Designing a nanobody against a flowering-plant protein kinase domain

The target is a protein kinase domain-containing protein from Mesangiospermae, possibly just one domain of it: MHYMAPEARMAAHKLSPKCDVYSFGIVLLEMLTGRTPDNGGINSDGKGLESFVRKAFRQRRPLTEIIDPMLLQEVHAKKQVVRAFHIALNCTELDPEVRPKMRLVSDSLDRI

The starting nanobody, numbered sequentially along the chain, is: QVQLQESGGGLVMTGGSLRLSCAVSGRTDDIDMIAWFRQAPGKEREFVSGMNPVLGTTYSADSVKDRFTISRDKTKNTVYLQMNSLKPEDTAVYYCAARLLGYPYSIRSADQYHYWGQGTQVTVSS

Backbone model:
Amino acid sequence: MHYMAPEARMAAHKLSPKCDVYSFGIVLLEMLTGRTPDNGGINSDGKGLESFVRKAFRQRRPLTEIIDPMLLQEVHAKKQVVRAFHIALNCTELDPEVRPKMRLVSDSLDRI
Amino acid sequence: QVQLQESGGGLVMTGGSLRLSCAVSGRTDDIDMIAWFRQAPGKEREFVSGMNPVLGTTYSADSVKDRFTISRDKTKNTVYLQMNSLKPEDTAVYYCAARLLGYPYSIRSADQYHYWGQGTQVTVSS
């Protein structure tokens, strides 16, 4: 359920390739943060991983507080990490029409 | 701190074209949307067109999507709005705006945008 796009959970139930993009975005956030949607995402405010990451960026929290510690040893370019989060957050946009198509996601990740 | 400077507005006849420019400067690494809004006299600002500078995706209001095109020149750090087939109802002050990363709600809502230019007047006459 935490990987499922919001519109797919609604009574109107509109499925599209953009639902898969949302799920991919959540997986990417999980990889970047080392947090699962259930364990790391549900905390004191009851919000999921996507909301947690968005809040951290809005508050301009240090990247070292949100990135998976295992990745800190392998990543030395702040711009590459920020771009990866950028792609992931765009994949999880509330409006499915704002989300990129999967081909663009793939191409953008290749060019990090 | 992001600074936005619009240019290219003016007077044009119905059916004509204009190209607006938005020069973007300052720290831009956490900007996820650059958009054009417009405000006609007595009306609220409305979304016209926007783009994600990282992914290159573009978005336009239904009323303009067949006539207006947003684009970017990365070397000049400038975003353009090409406006074709202009109509009198397109008369407005056009604003360039930028949204910070991490705001999850509508790209079409002006209150989601943190940086604004001063605006450029577009007047379309009969």
């Amino acid at each position: 359920m935490h990987y499922m796009a919001p519109e797919a959970r609604m009574a109107a139930h509109k499925l599209s390739p953009k639902c898969d993009v949302y799920s991919f975005g959540i997986v990417l956030l999980e990889m970047l943060t080392g947090r699962t949607p259930d364990n790391g995402g549900i905390n004191s405010d009851g919000k999921g991983l996507e909301s947690f990451v968005r809040k951290a960026f809005r508050q301009r929290r240090p990247l070292t507080e949100i990135i998976d510690p295992m990745l800190l040893q392998e990543v030395h370019a702040k711009k590459q990490v920020v771009r990866a989060f950028h792609i992931a957050l765009n994949c999880t946009e509330l409006d499915p029409e704002v989300r990129p198509k999967m081909r663009l996601v793939s191409d953008s990740l290749d060019r990090i | 701190q992001v600074q936005l400077q619009e240019s290219g507005g003016g007077l044009v006849m119905t059916g004509g074209s204009l190209r607006l420019s938005c020069a973007v400067s300052g720290r831009t690494d956490d900007i996820d949307m650059i958009a054009w809004f417009r405000q006609a006299p007595g009306k609220e600002r409305e979304f016209v067109s926007g783009m994600n500078p990282v992914l290159g995706t573009t978005y336009s209001a239904d009323s303009v999507k067949d006539r207006f095109t947003i684009s970017r020149d990365k070397t000049k750090n400038t975003v353009y709005l090409q406006m074709n087939s202009l109509k009198p109802e397109d008369t407005a002050v056009y604003y360039c705006a930028a949204r910070l990363l991490g705001y999850p709600y509508s790209i079409r809502s002006a209150d989601q945008y943190h940086y604004w230019g001063q605006g450029t007047q577009v007047t379309v006459s009969s």

All structures and binding outcomes here are computational predictions, and none has been measured.

Candidate 1. The sequence containing Y to R at position 59 and G to A at position 102 is predicted to bind much more loosely than the start. In CDR2, Y59 lies against target V98 and hydrogen-bonds to its backbone, whereas arginine hardly reaches it. In CDR3, A102 trades glycine's backbone hydrogen bond to target R58 for packing. Binder I107 also leaves V98, so uncovering that valine is a plausible cost. The start remains the template, the design that new mutations are made on.

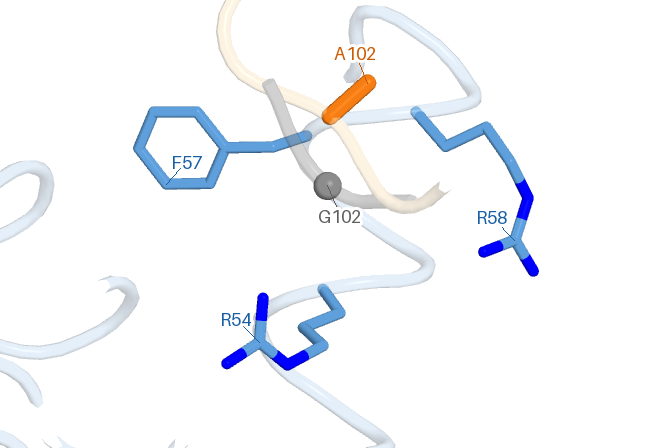
G to A at binder position 102 with target R54, F57 and R58, showing the old side chain in gray, the new in orange and the target in blue. The close-ups each come from a single predicted structure, whose polar contacts are dashed; a bond that most other predictions lack is treated as absent in the text.

Candidate 2. Consider D to N at position 32 with Y to F at position 59, which together improve predicted binding. In CDR1, D32 puts a negative charge beside target E93, and neutral asparagine replaces that repulsion with a hydrogen bond. F59 keeps the ring against target V98, giving up tyrosine's hydrogen bond. Either change could be responsible, and both enter the template.

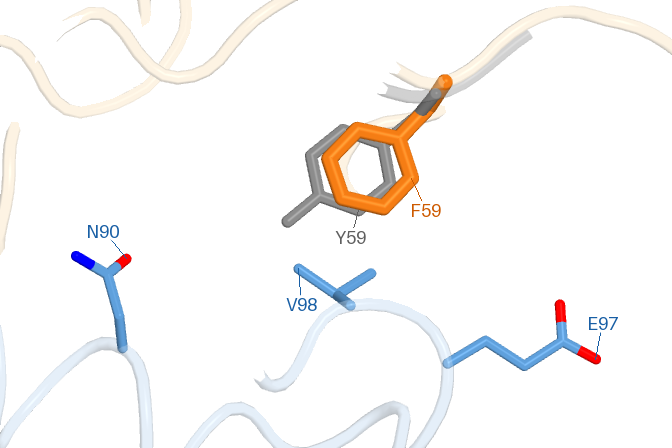
Y to F at binder position 59, with target N90, E97 and V98.

Candidate 3. Carrying N to T at position 52 and V to H at position 54, both in CDR2, the binder is expected to bind worse than the template. Threonine loses asparagine's hydrogen bond to target N90. Histidine keeps valine's packing on target H86 and adds a hydrogen bond, while binder N32 switches from target E93 to H86. The new contacts apparently don't repay the lost ones, and the template stays.

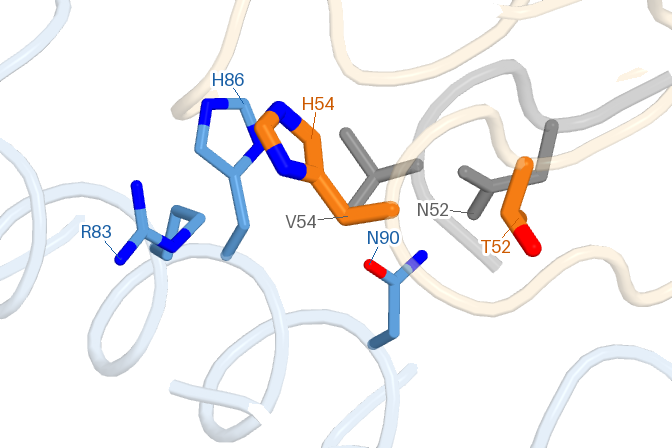
N to T at binder position 52 and V to H at 54, with target R83, H86 and N90.

Candidate 4. The binder bearing Y to A at position 103 sticks to the target better than the template in the prediction. Tyrosine rests on target R58, while alanine only grazes target R54, and neighboring binder P104 takes over the packing on R58. Removing the bulky ring probably lets CDR3 settle more comfortably against this helix. A103 is carried forward.

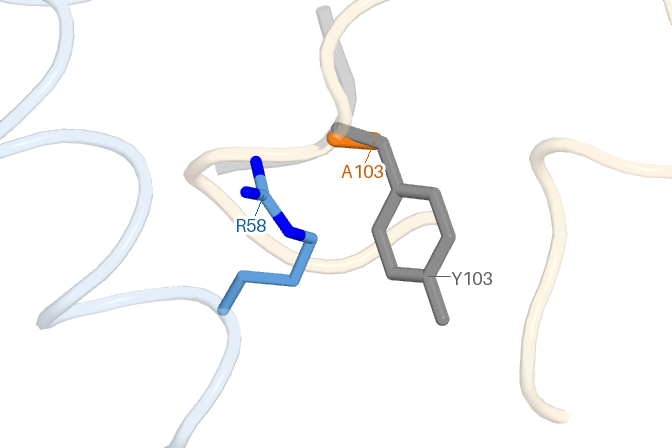
Y to A at binder position 103, with target R58.

Candidate 5. Swap in I to T at position 31 and Y to Q at position 115, and the modelled binder ends up binding much like the template. Either residue at 31 only brushes target H86. Glutamine drops Y115's hydrogen bond to target R60, and binder N32 loses one to target N90, so these bonds seem dispensable here. Neither mutation is kept.

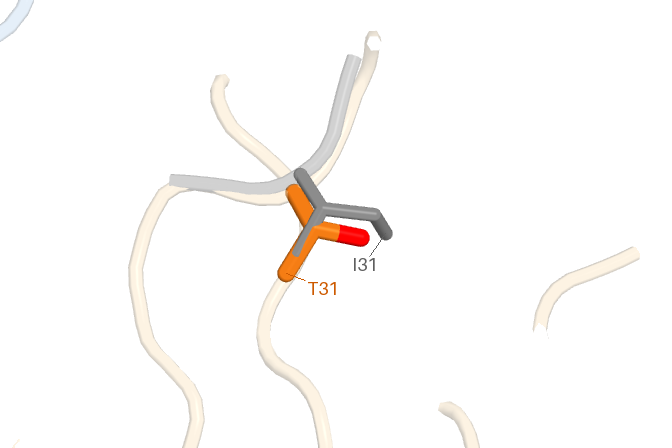
I to T at binder position 31, with no target residue close enough to draw.

Candidate 6. As a result of L to M at position 101 and G to Y at position 102, predicted affinity roughly holds. Methionine, also hydrophobic, covers the same target F57, H86 and L89 as leucine and adds a backbone hydrogen bond to target R54. Tyrosine replaces glycine's bond to target R58 with packing on R54, F57 and R58. Elsewhere, losses include binder D30's salt bridge to target R60 and binder P104's packing. Gains and losses may cancel, and the template is unchanged.

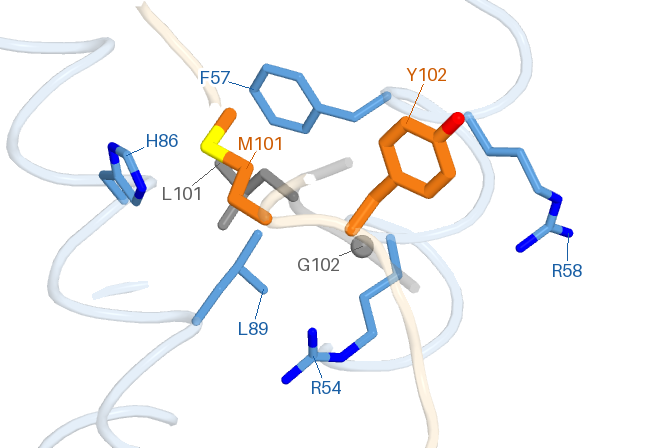
L to M at binder position 101 and G to Y at 102, with target R54, F57, R58, H86 and L89.

Candidate 7. The sequence containing D to Y at position 30 and M to F at position 33 is computed to bind more tightly. Position 30 gives up its salt bridge with target R60 to lay a ring on target F57 and V82. F33 reaches target V98, which methionine does not steadily touch. Binder A103 also gains a backbone hydrogen bond to target R54, while N32 loses its bond to target E93. Covering more hydrophobic surface is the likely benefit, though the credit can't be split. Both mutations join the template.

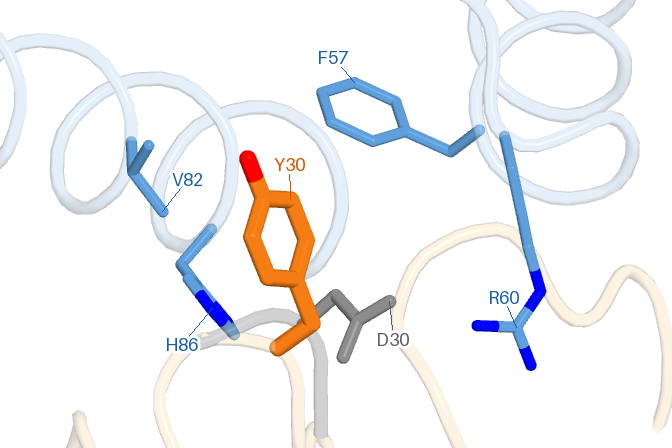
D to Y at binder position 30, with target F57, R60, V82 and H86.

Candidate 8. Consider R to K at position 108 with Y to D at position 115, which leave predicted binding about where it is. Neither residue at 108 engages the target. Aspartate might look like a partner for target R60, but it forms no steady contact, and tyrosine's hydrogen bond again goes without apparent cost. The template stands.

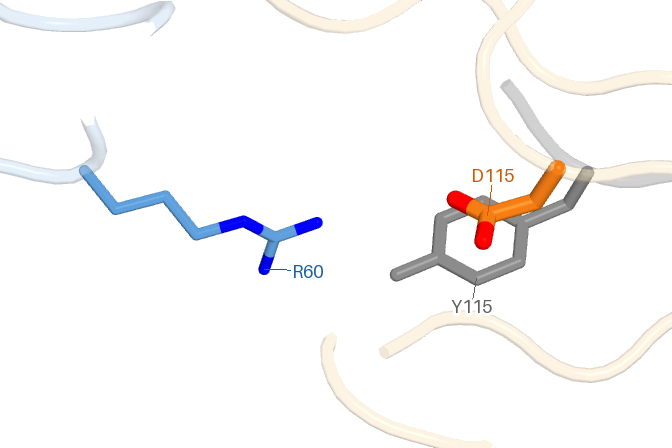
Y to D at binder position 115, with target R60.

Candidate 9. Carrying N to D at position 32 and L to I at position 101, the binder is predicted to bind like the template. Aspartate loses the hydrogen bond to target N90 and brings back the negative charge near target E93. Isoleucine keeps leucine's hydrophobic partners and adds target F85. Either that packing offsets the repulsion, or the charge matters less than candidate 2 might suggest. Neither mutation is adopted.

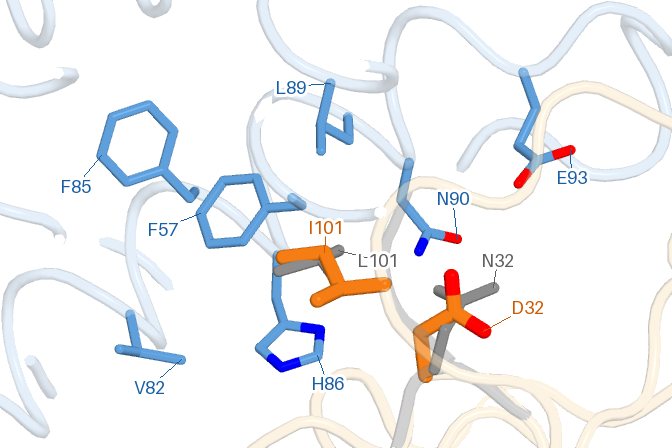
N to D at binder position 32 and L to I at 101, with target F57, V82, F85, H86, L89, N90 and E93.

Candidate 10. The binder bearing Q to E at position 112 is expected to stick about as well as the template. This CDR3 position has no steady target contact before or after, so the added charge presumably has nothing to act on. The template keeps Q112.

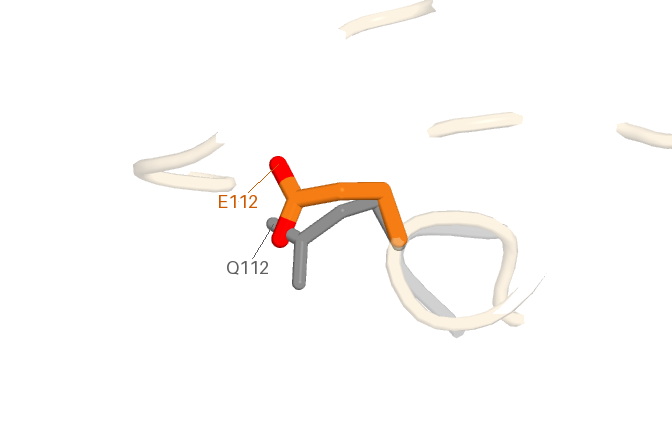
Q to E at binder position 112, with no target residue near enough to show.

Candidate 11. Swap in G to R at position 102 and P to A at position 104, and you get a much weaker binder in the prediction. Both original residues engage target R58, but the candidate has no reliable bound arrangement, so its contacts can't explain the result. Positive charge near target R54 and R58, or losing proline's rigidity, could be the problem. Size alone seems unlikely, since candidate 6 tolerates tyrosine at 102. Both mutations are dropped.

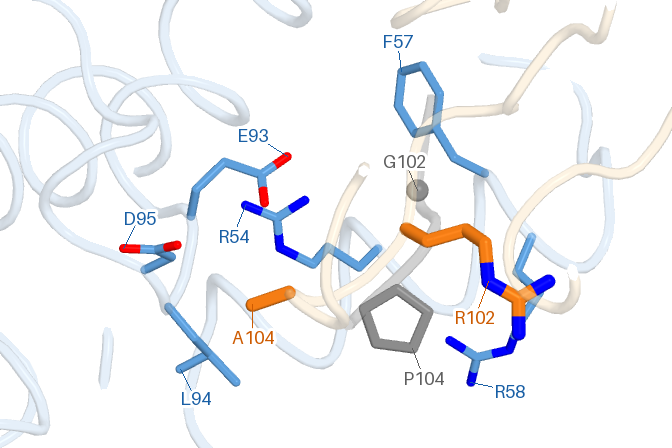
G to R at binder position 102 and P to A at 104, with target R54, F57, R58, E93, L94 and D95.

Candidate 12. As a result of Y to Q at position 30 and N to H at position 52, computed affinity decreases. Polar glutamine only skims target F57 and H86, losing tyrosine's packing on F57 and V82. Histidine leans on target N90 without asparagine's hydrogen bond, and binder F33 comes off target V98. Either mutation could account for the drop, and the template stays.

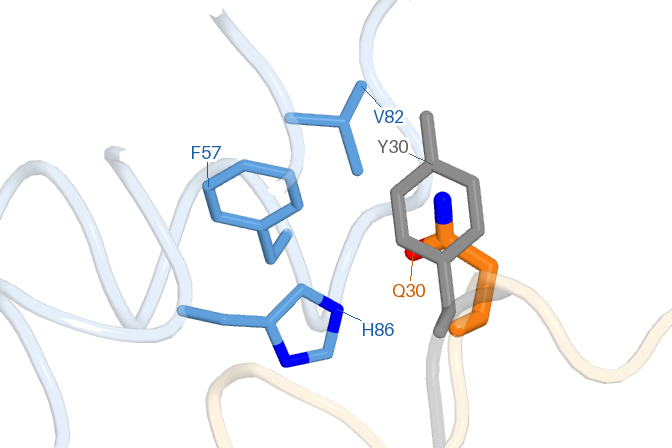
Y to Q at binder position 30, with target F57, V82 and H86.

Candidate 13. The sequence containing N to F at position 32 and I to V at position 107 is predicted to bind far more loosely. Phenylalanine presses a nonpolar ring against target N90 and E93, where asparagine hydrogen-bonds to N90. The shorter valine no longer reaches target V98. Binder F33, A103 and P104 lose contacts too, suggesting that the disturbance spreads across both loops. Neither mutation goes forward.

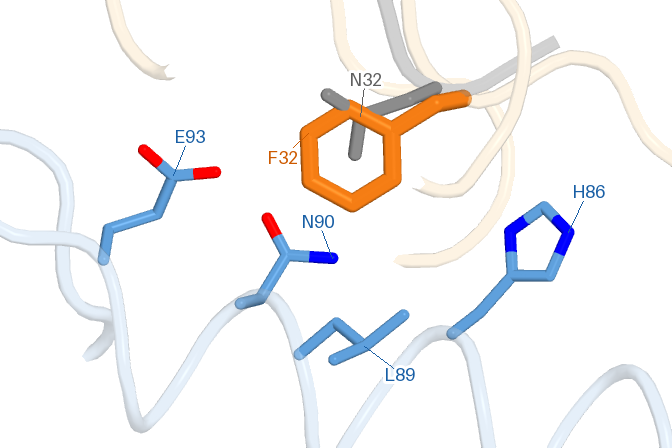
N to F at binder position 32, with target H86, L89, N90 and E93.

Candidate 14. Consider R to N at position 99, which leaves modelled binding about the same. Arginine forms a salt bridge with target E93 but also sits near the positive target R54. Asparagine does neither, so attraction and repulsion may be leaving together. Other contacts shift as well, with binder I31 and N52 gaining hydrogen bonds to target H86. The template retains R99.

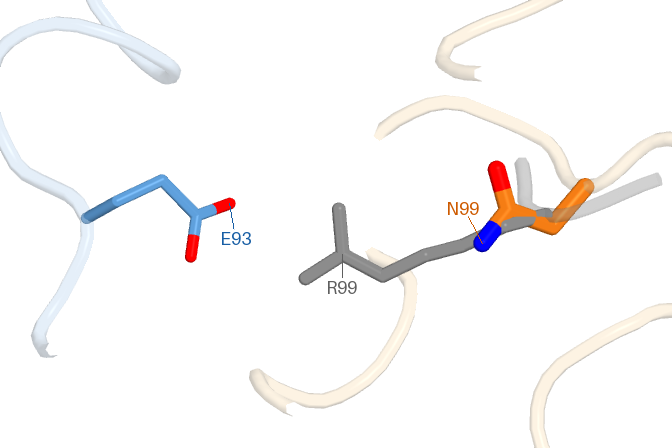
R to N at binder position 99, with target E93.

Candidate 15. Carrying R to K at position 108 alone, the binder is computed to bind like the template. The charge is conserved and neither side chain holds a target contact, in line with candidate 8. R108 stays.

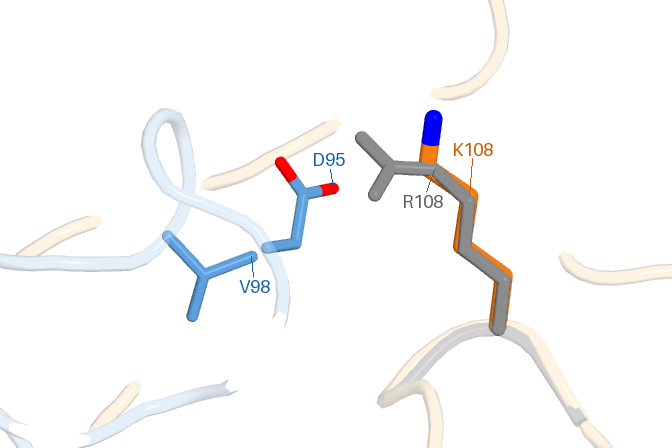
R to K at binder position 108, with target D95 and V98.

Candidate 16. The binder bearing F to H at position 59 and R to Y at position 108 is predicted to stick about as well as the template. Histidine still lays a flat ring on target V98, which may be enough even though binder F33 loses its contact there. Tyrosine just grazes target D95 and V98. The template is unchanged.

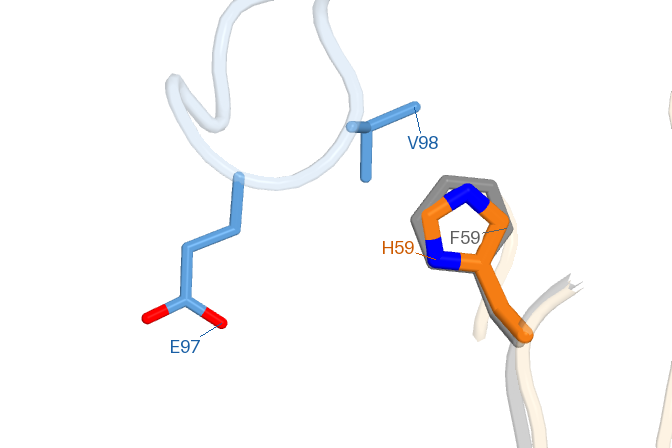
F to H at binder position 59, with target E97 and V98.

Candidate 17. Swap in F to Q at position 59 and I to L at position 107, and the binder ends up much weaker by prediction. Leucine still contacts target V98, but glutamine scarcely does. Binder F33 also leaves V98, and A103 loses its bond to target R54. The missing ring is the likelier cause, although leucine's different branching could contribute. Both mutations are discarded.

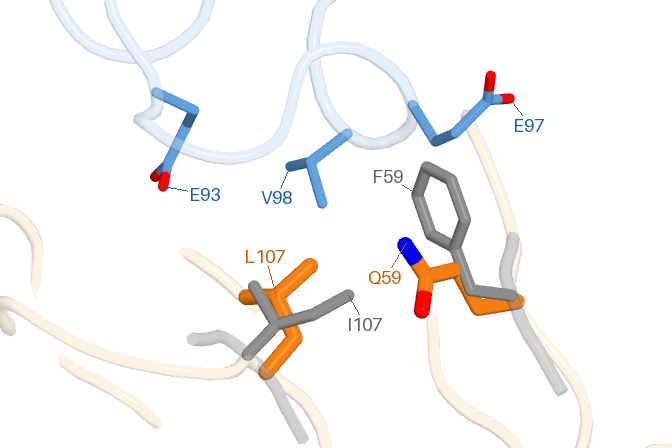
F to Q at binder position 59 and I to L at 107, with target E93, E97 and V98.

Candidate 18. As a result of F to K at position 59 and L to E at position 100, expected affinity decreases. Lysine abandons target V98 and only brushes the acidic target D95 and E97, while binder F33 loses V98 too. Glutamate forms a salt bridge with target R60, which leucine hardly reaches, but that apparently can't make up for the lost packing. The template stays.

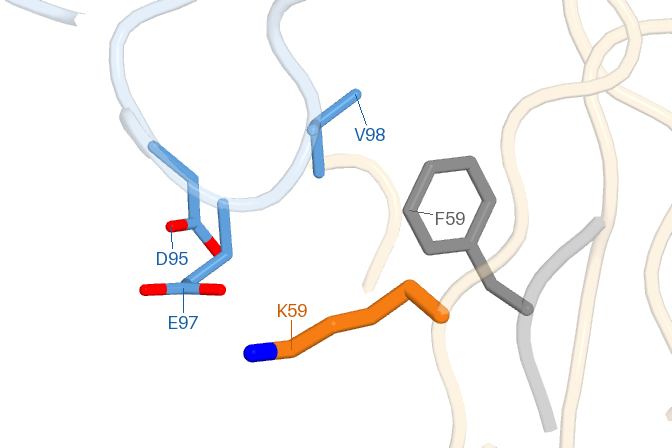
F to K at binder position 59, with target D95, E97 and V98.

The best design is candidate 7, which carries Y30, N32, F33, F59 and A103 and is predicted to bind far better than the start, with a confidently modelled interface: QVQLQESGGGLVMTGGSLRLSCAVSGRTDYINFIAWFRQAPGKEREFVSGMNPVLGTTFSADSVKDRFTISRDKTKNTVYLQMNSLKPEDTAVYYCAARLLGAPYSIRSADQYHYWGQGTQVTVSS

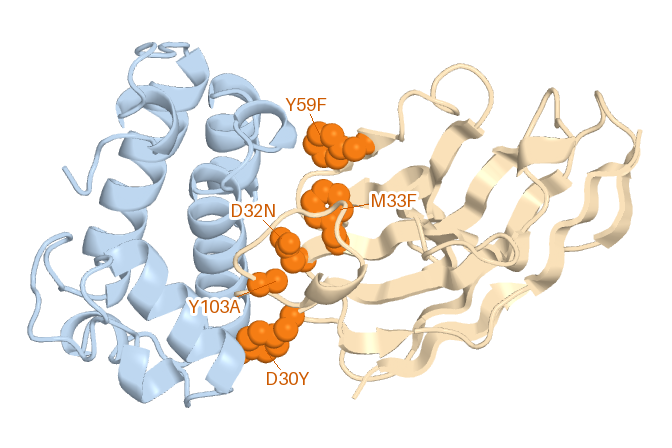
The whole final complex, with the target in pale blue, the binder in pale orange and the side chains that differ from the start as orange spheres.

The predictions favor covering two hydrophobic areas of this target. Around target V98, they favor a ring at binder position 59, supported by F33 and I107. Around target F57, V82, H86 and L89, they favor an aromatic residue at binder position 30 and a hydrophobic one at 101, where L, I and M all appear workable. For target N90, asparagines at binder positions 32 and 52 supply suitable hydrogen bonds. Beside target R54 and R58, the favored CDR3 has G102, a small residue at 103 and P104.

Binder positions 108, 112 and 115 tolerate the changes tried, and the salt bridges to target R60 and E93 look expendable. Most mutations come in pairs, so individual blame is an inference, but the predictions argue against R, Q or K at binder position 59, replacing N52, F at 32 together with V at 107, and R at 102 together with A at 104.